# Side-chain swaps in a minibinder against an Oscillospiraceae magnesium transporter

The target was a magnesium transporter from Oscillospiraceae, possibly a single domain of it.

Target sequence: MVNEQKILEIIEKRRKAHPQDPQKEKLFWFPLRDALGDNEQDALFYLNNIDDDKAVFFSEIYEDVIERFPSNEMENIFKDIIDRAREYMITNDVFE

Starting binder sequence: SSLFEVNNLYKAIKEGGEAEFHLYLFVDRGLQRIINSDDSEEEKKKKKEELKEEIRELIKKEFPEDDEDAKKILDLLLDYID

Co-folded model of the target and the binder:
């Protein structure tokens, strides 16, 4: 089951951290991946319904999510997430 | 790296294409693996130099020699690794 409350908490802390935080893998990346839960279909449904703002943060954990849920469906979602993350960063400041 | 330098990297990525963003993701993950390893500081420094060389080779292979934007991205990524 996707833990949306935890996801929001992690993202808010990530926004406030330095982009190069030396602990970002342990503090943000792994906890964010883990918050997607154990079920691929639940994670796919959640990731298909995130806004562009969240796409930035999920783009950082692309490899971690693919390692956990290795499927064509997840690859296709992340192609979209990565495009959306780049587009959002063009028009918005994310880590300020 | 300073916050100003990191913001310049993000600006260059925003102005670049999908290839530049994937290269950034590759570098960022590679750097985190080095930082979080049990290696000595001397070994970490050596691995950072190896990562820098890998990025130089990837940019040389993937972009024309006269691509000013690719040169800018390279300089920013090298600074990011430091």

All structures and binding outcomes here were computed predictions, with no experimental affinity data behind them.

## The two ends of binder helix 2

E18->P + Q32->N gave a poorer predicted binder than the starting sequence. Binder E18 had sat near the like-charged target D83, while Q32 had hydrogen-bonded to the backbone of target D21 and lain against K24 and W29. The variant could not be placed reliably. Asparagine may have been too short to keep those contacts.

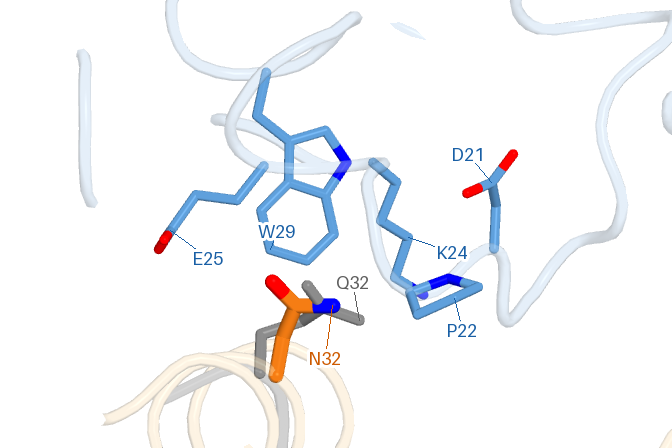
Q32->N, with the old side chain in gray, the new one in orange and target D21, P22, K24, E25 and W29 in blue. Each close-up shows one of several predicted models, with close polar atoms joined by dashes; the description keeps to bonds found in a majority of the models.

E18->P + L31->I was a better predicted binder and became the parent sequence. Proline removed the charge near target D83 and rested against R86. Binder I31 made no lasting contact, but L25 reached target I82 and Q32 added a hydrogen bond to the target E25 backbone. Since both variants contained proline, Q32->N looked the likelier liability in the previous one.

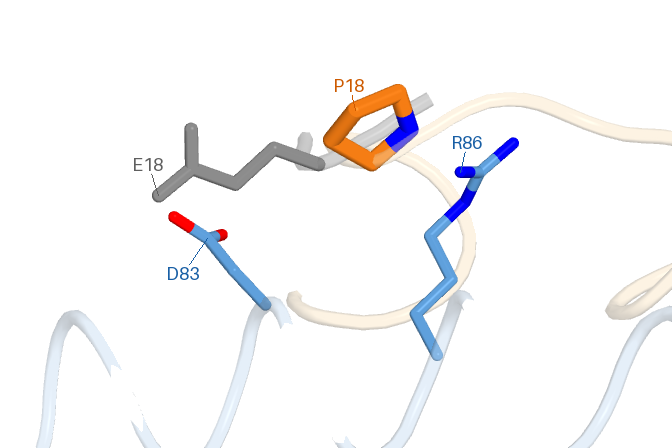
E18->P beside target D83 and R86.

## Binder F21 and the face of helix 1

With Y10->K + F21->A, the design became a much poorer predicted binder. Binder Y10 had touched target P19 and F95, and F21 had covered I82, A85, R86 and M89. No dependable pose emerged, plausibly because neither lysine nor alanine could replace a broad aromatic surface.

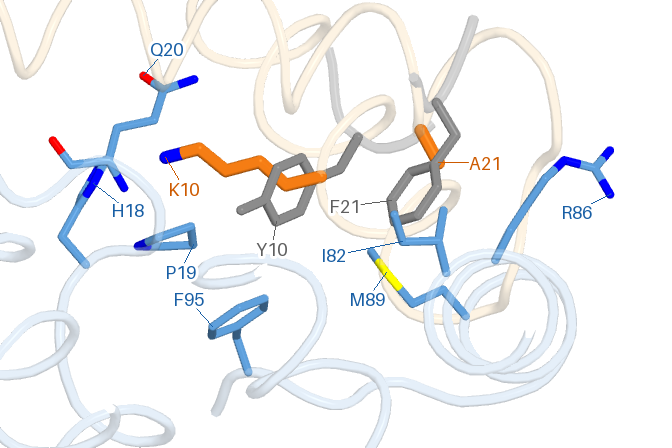
Y10->K + F21->A overlaid on the parent pose, near target P19, I82, R86, M89 and F95.

V6->Y + F21->A also made a far poorer predicted binder, with an uncertain placement. Binder V6 had rested on target P19 and Q20. The recurrence of F21->A suggested that the ring over target I82 and M89 mattered, though that swap was never tested alone.

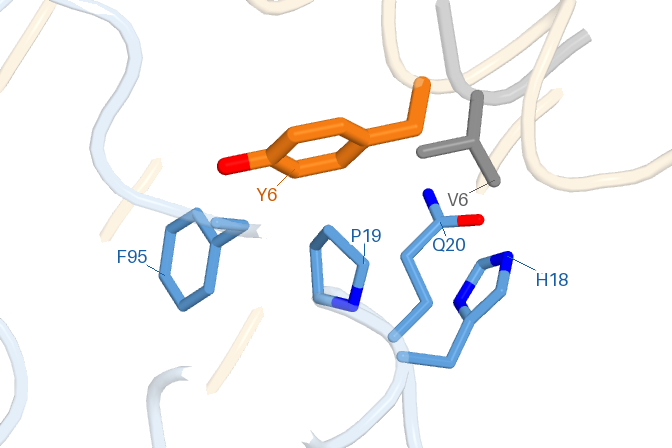
V6->Y beside target H18, P19, Q20 and F95.

## The target's acidic patch and the R86 edge

L9->I + Y24->L + R29->Y + R33->N produced a much poorer predicted binder. Binder L9, Y24 and R33 had only grazed the target, whereas R29 had formed salt bridges with target E63 and D64. The complex was left unresolved, and losing positive charge opposite these carboxylates was a plausible cause.

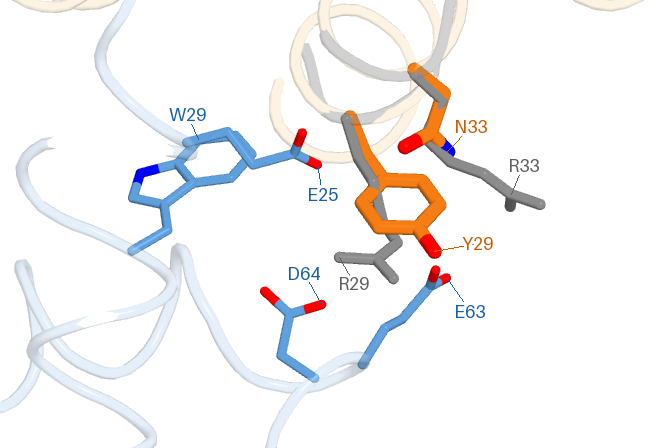
R29->Y + R33->N overlaid on the parent pose, facing target E25, W29, E63 and D64.

The L9->K + G16->D variant was a far poorer predicted binder. Binder L9 had brushed target Q20, and the backbone of G16 had hydrogen-bonded to target R86. No convincing arrangement was found. Glycine permits loop angles that other residues strain to adopt, so aspartate may have distorted this turn.

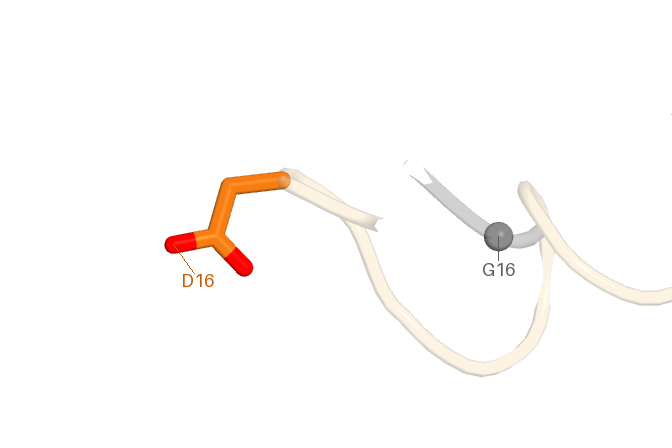
G16->D overlaid on the parent pose, with no target residue close enough to be drawn.

## Target I82 and the surface around W29

V6->I + L25->K left a much poorer predicted binder, without a settled pose. Binder V6 had contacted target P19 and Q20, and L25 had leaned on I82. Isoleucine was the milder change, so a charged lysine beside the nonpolar target I82 seemed the likelier problem.

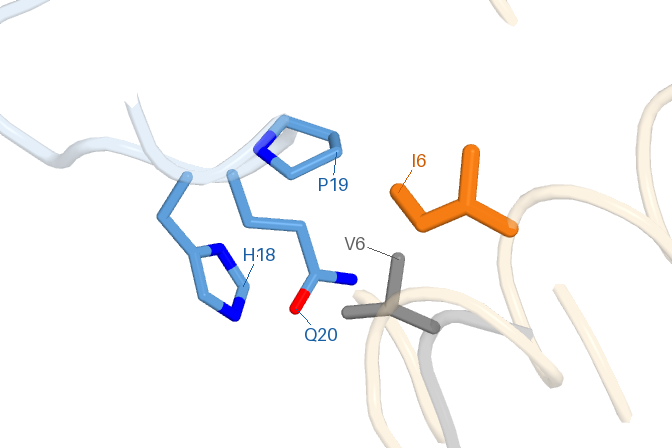
V6->I next to target H18, P19 and Q20.

From P18->L + Q32->R came a far poorer predicted binder. Binder P18 had lain against target R86. Q32 had fitted among target K24, E25 and W29, hydrogen-bonding to the D21 and E25 backbones. The variant's position was indeterminate; arginine may have been too long for a site that suited glutamine's amide.

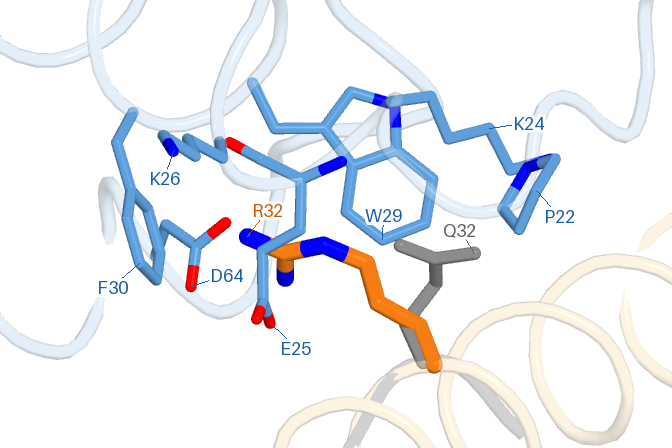
Q32->R overlaid on the parent pose, among target P22, K24, E25, W29 and D64.

G16->T + F21->L + L25->F + R29->Y was likewise a much poorer predicted binder. These swaps altered the binder loop touching target R86, both leucine and phenylalanine contacts with I82, and the arginine paired with E63 and D64. With no trustworthy pose, their effects could not be separated.

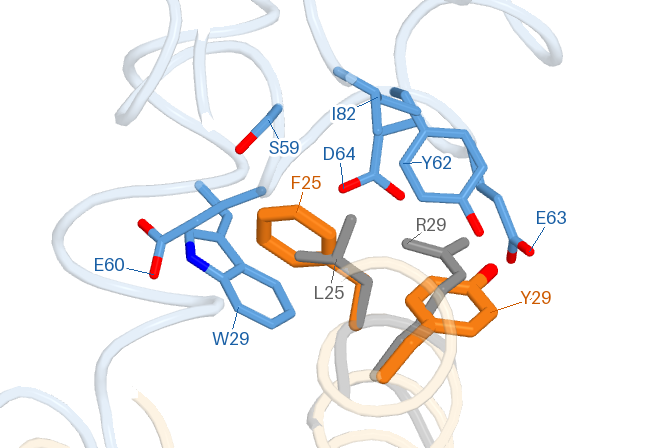
L25->F + R29->Y overlaid on the parent pose, near target W29, E60, E63, D64 and I82.

## The target loop from H18 to Q23

L9->P + I35->V yielded a poorer predicted binder that could not be docked with confidence. Binder L9 and I35 had only skimmed target Q20 and P22, respectively, so contacts explained little. Proline within helix 1 may have disrupted the helix itself.

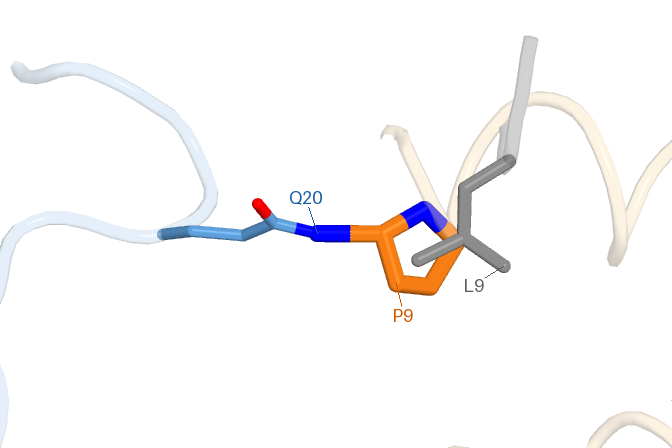
L9->P near target Q20.

For Y10->N + Q32->R, the result was a far poorer predicted binder, again with no reliable pose. Asparagine removed the binder ring that had met target P19 and F95, and arginine replaced the amide bonded to the target backbone. Together with the asparagine tried at position 32, this hinted that glutamine's reach mattered.

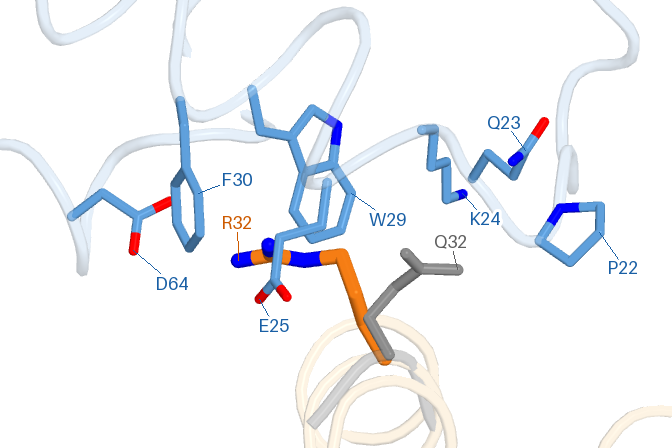
Q32->R overlaid on the parent pose, beside target P22, Q23, K24, E25 and W29.

G17->Y + Y80->H made a much poorer predicted binder. The backbone of binder G17 had hydrogen-bonded to target R86, and Y80 on helix 4 had rested against target Q20. The binding geometry remained unclear. Either a bulky ring in the glycine loop or a smaller one at position 80 could have contributed.

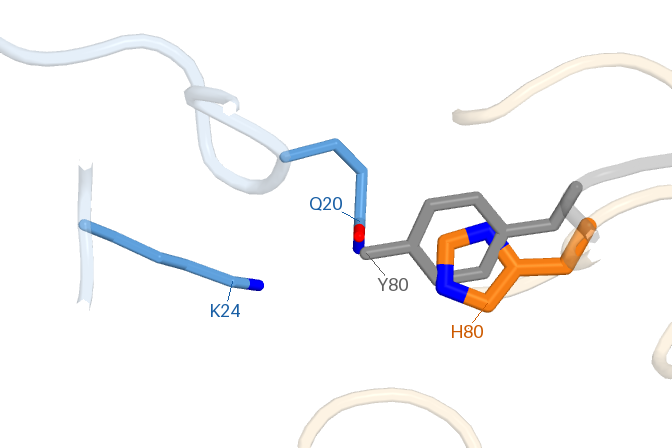
Y80->H near target Q20 and K24.

## Binder helix 1 and position 29

V6->W + R29->K proved a better predicted binder, and both swaps entered the parent sequence. Tryptophan kept the contacts with target P19 and Q20 while offering a broader surface. Lysine formed salt bridges with target E25 and D64, instead of E63 and D64, and lay along W29 and E63. Binder Y10 left target P19 and F95 and hydrogen-bonded to the M89 and N92 backbones. Neither swap could be credited alone.

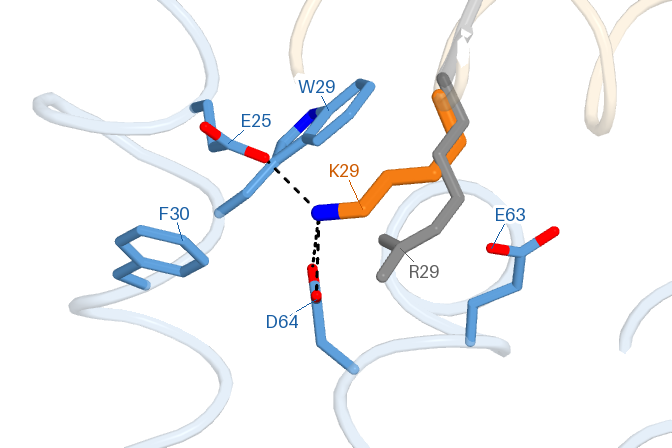
R29->K among target E25, W29, F30, E63 and D64.

Y10->Q + K29->R was a poorer predicted binder. Glutamine only brushed target N92 and D93, giving up tyrosine's backbone hydrogen bonds and its contact with M89. Arginine formed salt bridges with target E63, D64 and E67, so the acidic patch remained engaged and the missing tyrosine seemed the more probable cause.

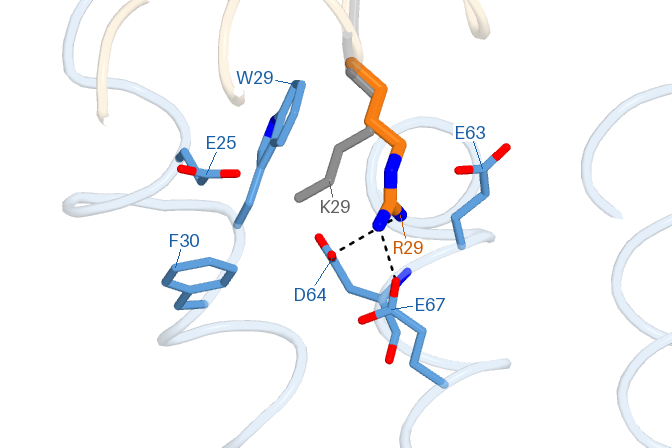
K29->R facing target E25, W29, E63, D64 and E67.

W6->V + Y10->F + P18->E + K29->R resulted in a far poorer predicted binder. Valine still touched target P19 and Q20, and arginine paired with E25, E63 and D64. Phenylalanine met target M89 and F95 but lacked the hydroxyl for tyrosine's hydrogen bonds. Glutamate scarcely reached target R86, and binder Q32 lost its bonds to the target P22 and E25 backbones. Several losses may have added up.

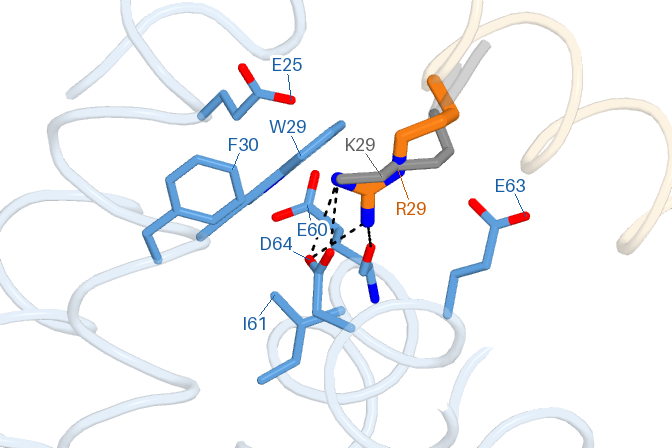
K29->R beside target E25, W29, E60, E63 and D64.

## Target K24 and the edges of the site

The combination Y24->H + D28->F + I35->M + Y80->N gave a much poorer predicted binder, whose pose was undetermined. Binder Y24 and I35 had been marginal contacts, and Y80 had touched target Q20. D28 had met target W29 and formed a salt bridge with K24, despite lying near E60. Phenylalanine could not supply that bridge, one possible reason for the decline.

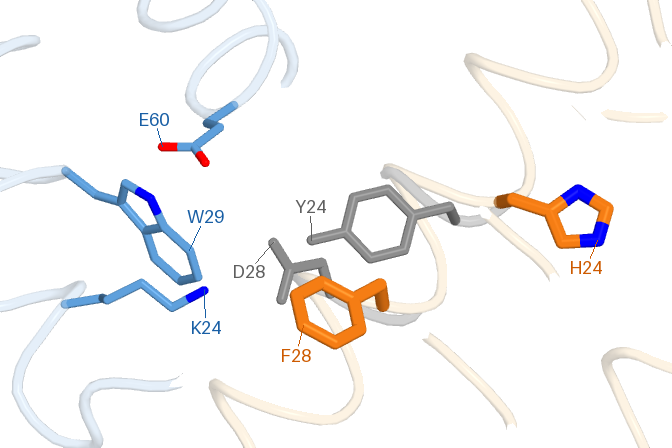
D28->F + Y24->H near target K24, W29 and E60.

L3->M + N7->K + K14->M + K29->R was a better predicted binder and was carried forward as the parent sequence. Binder M3 extended its contact from target H18 to P19. K7 formed a salt bridge with target D93, where asparagine had made no lasting contact, and M14 covered M89 as well as I90. R29 paired with target E63, D64 and E67. Binder W6 also reached target F95, and R33 bridged to E25 and D64. Arginine at 29 had now appeared in both better and poorer variants, suggesting that the helix 1 swaps contributed.

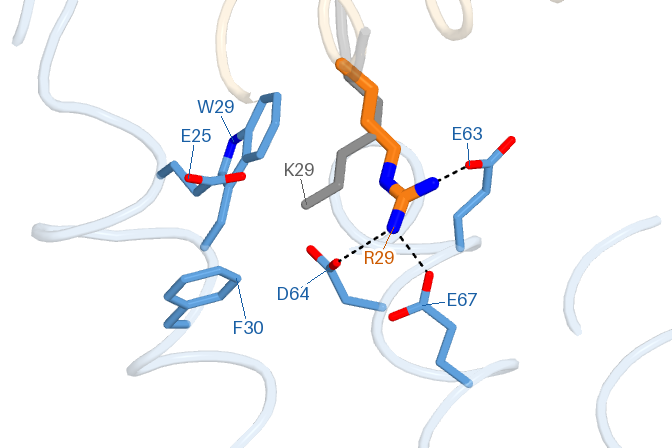
K29->R among target E25, W29, E63, D64 and E67.

After L9->Q + G17->S + L25->S + Y80->F, the design was a far poorer predicted binder. Binder S25 traded leucine's contact with target I82 for a hydrogen bond to E63. Q9 and F80 held no persistent contact, losing touch with target Q20, and S17 remained marginal to R86. Binder M14 and F21 also slipped off target I90 and A85, respectively. New polar contacts apparently did not make up for the lost nonpolar ones.

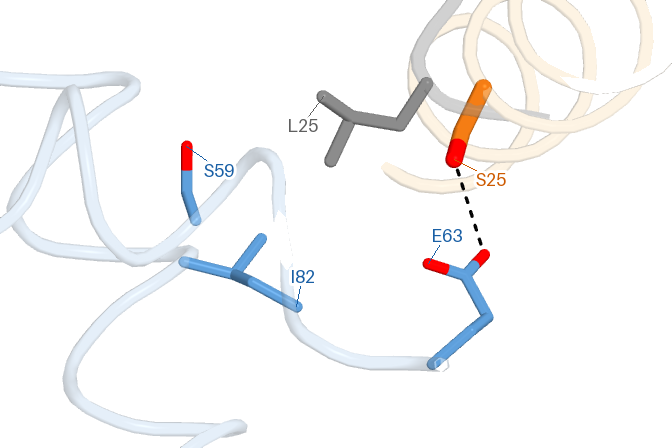
L25->S near target S59, E63 and I82.

## The whole interface

The best design carried L3->M + V6->W + N7->K + K14->M + E18->P + L31->I, with arginine restored at position 29. It was a far better predicted binder than the start, and its interface was modelled with confidence.

Best binder sequence: SSMFEWKNLYKAIMEGGPAEFHLYLFVDRGIQRIINSDDSEEEKKKKKEELKEEIRELIKKEFPEDDEDAKKILDLLLDYID

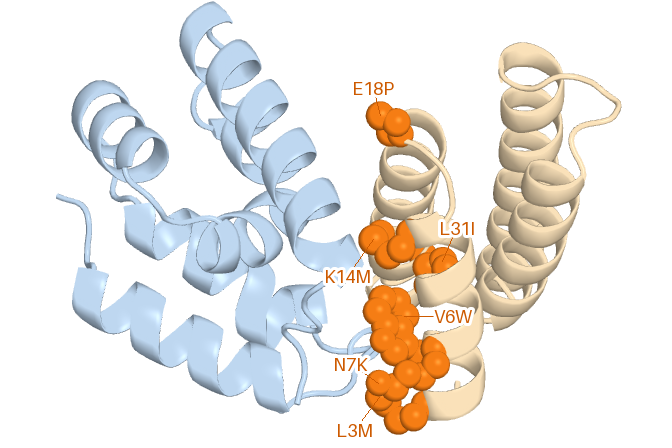
The whole final complex, with the target in pale blue, the binder in pale orange and side chains that differ from the start as orange spheres.

Because every variant combined swaps, the preferences at single positions were inferences. The predictions favored nonpolar cover for target I82, A85, R86, M89 and I90, supplied by binder M14, P18, F21 and L25. On helix 1, they favored methionine at 3 and tryptophan at 6 against the target H18 to Q20 loop, with tyrosine at 10 to hydrogen-bond to the target M89 backbone. Binder Y80 also supported target Q20.

Around that surface, the predictions favored complementary charge: binder K7 opposite target D93, D28 opposite K24, and arginine or lysine at 29, together with R33, facing the acidic E25, E63, D64 and E67. Glutamine at binder position 32 suited the target backbone at D21 and E25.

The predictions argued against shrinking binder F21, making L25 polar, replacing Y10 or Q32, or removing the positive charge at 29. They also disfavored variants that replaced the loop glycines at 16 and 17 or put proline within helix 1.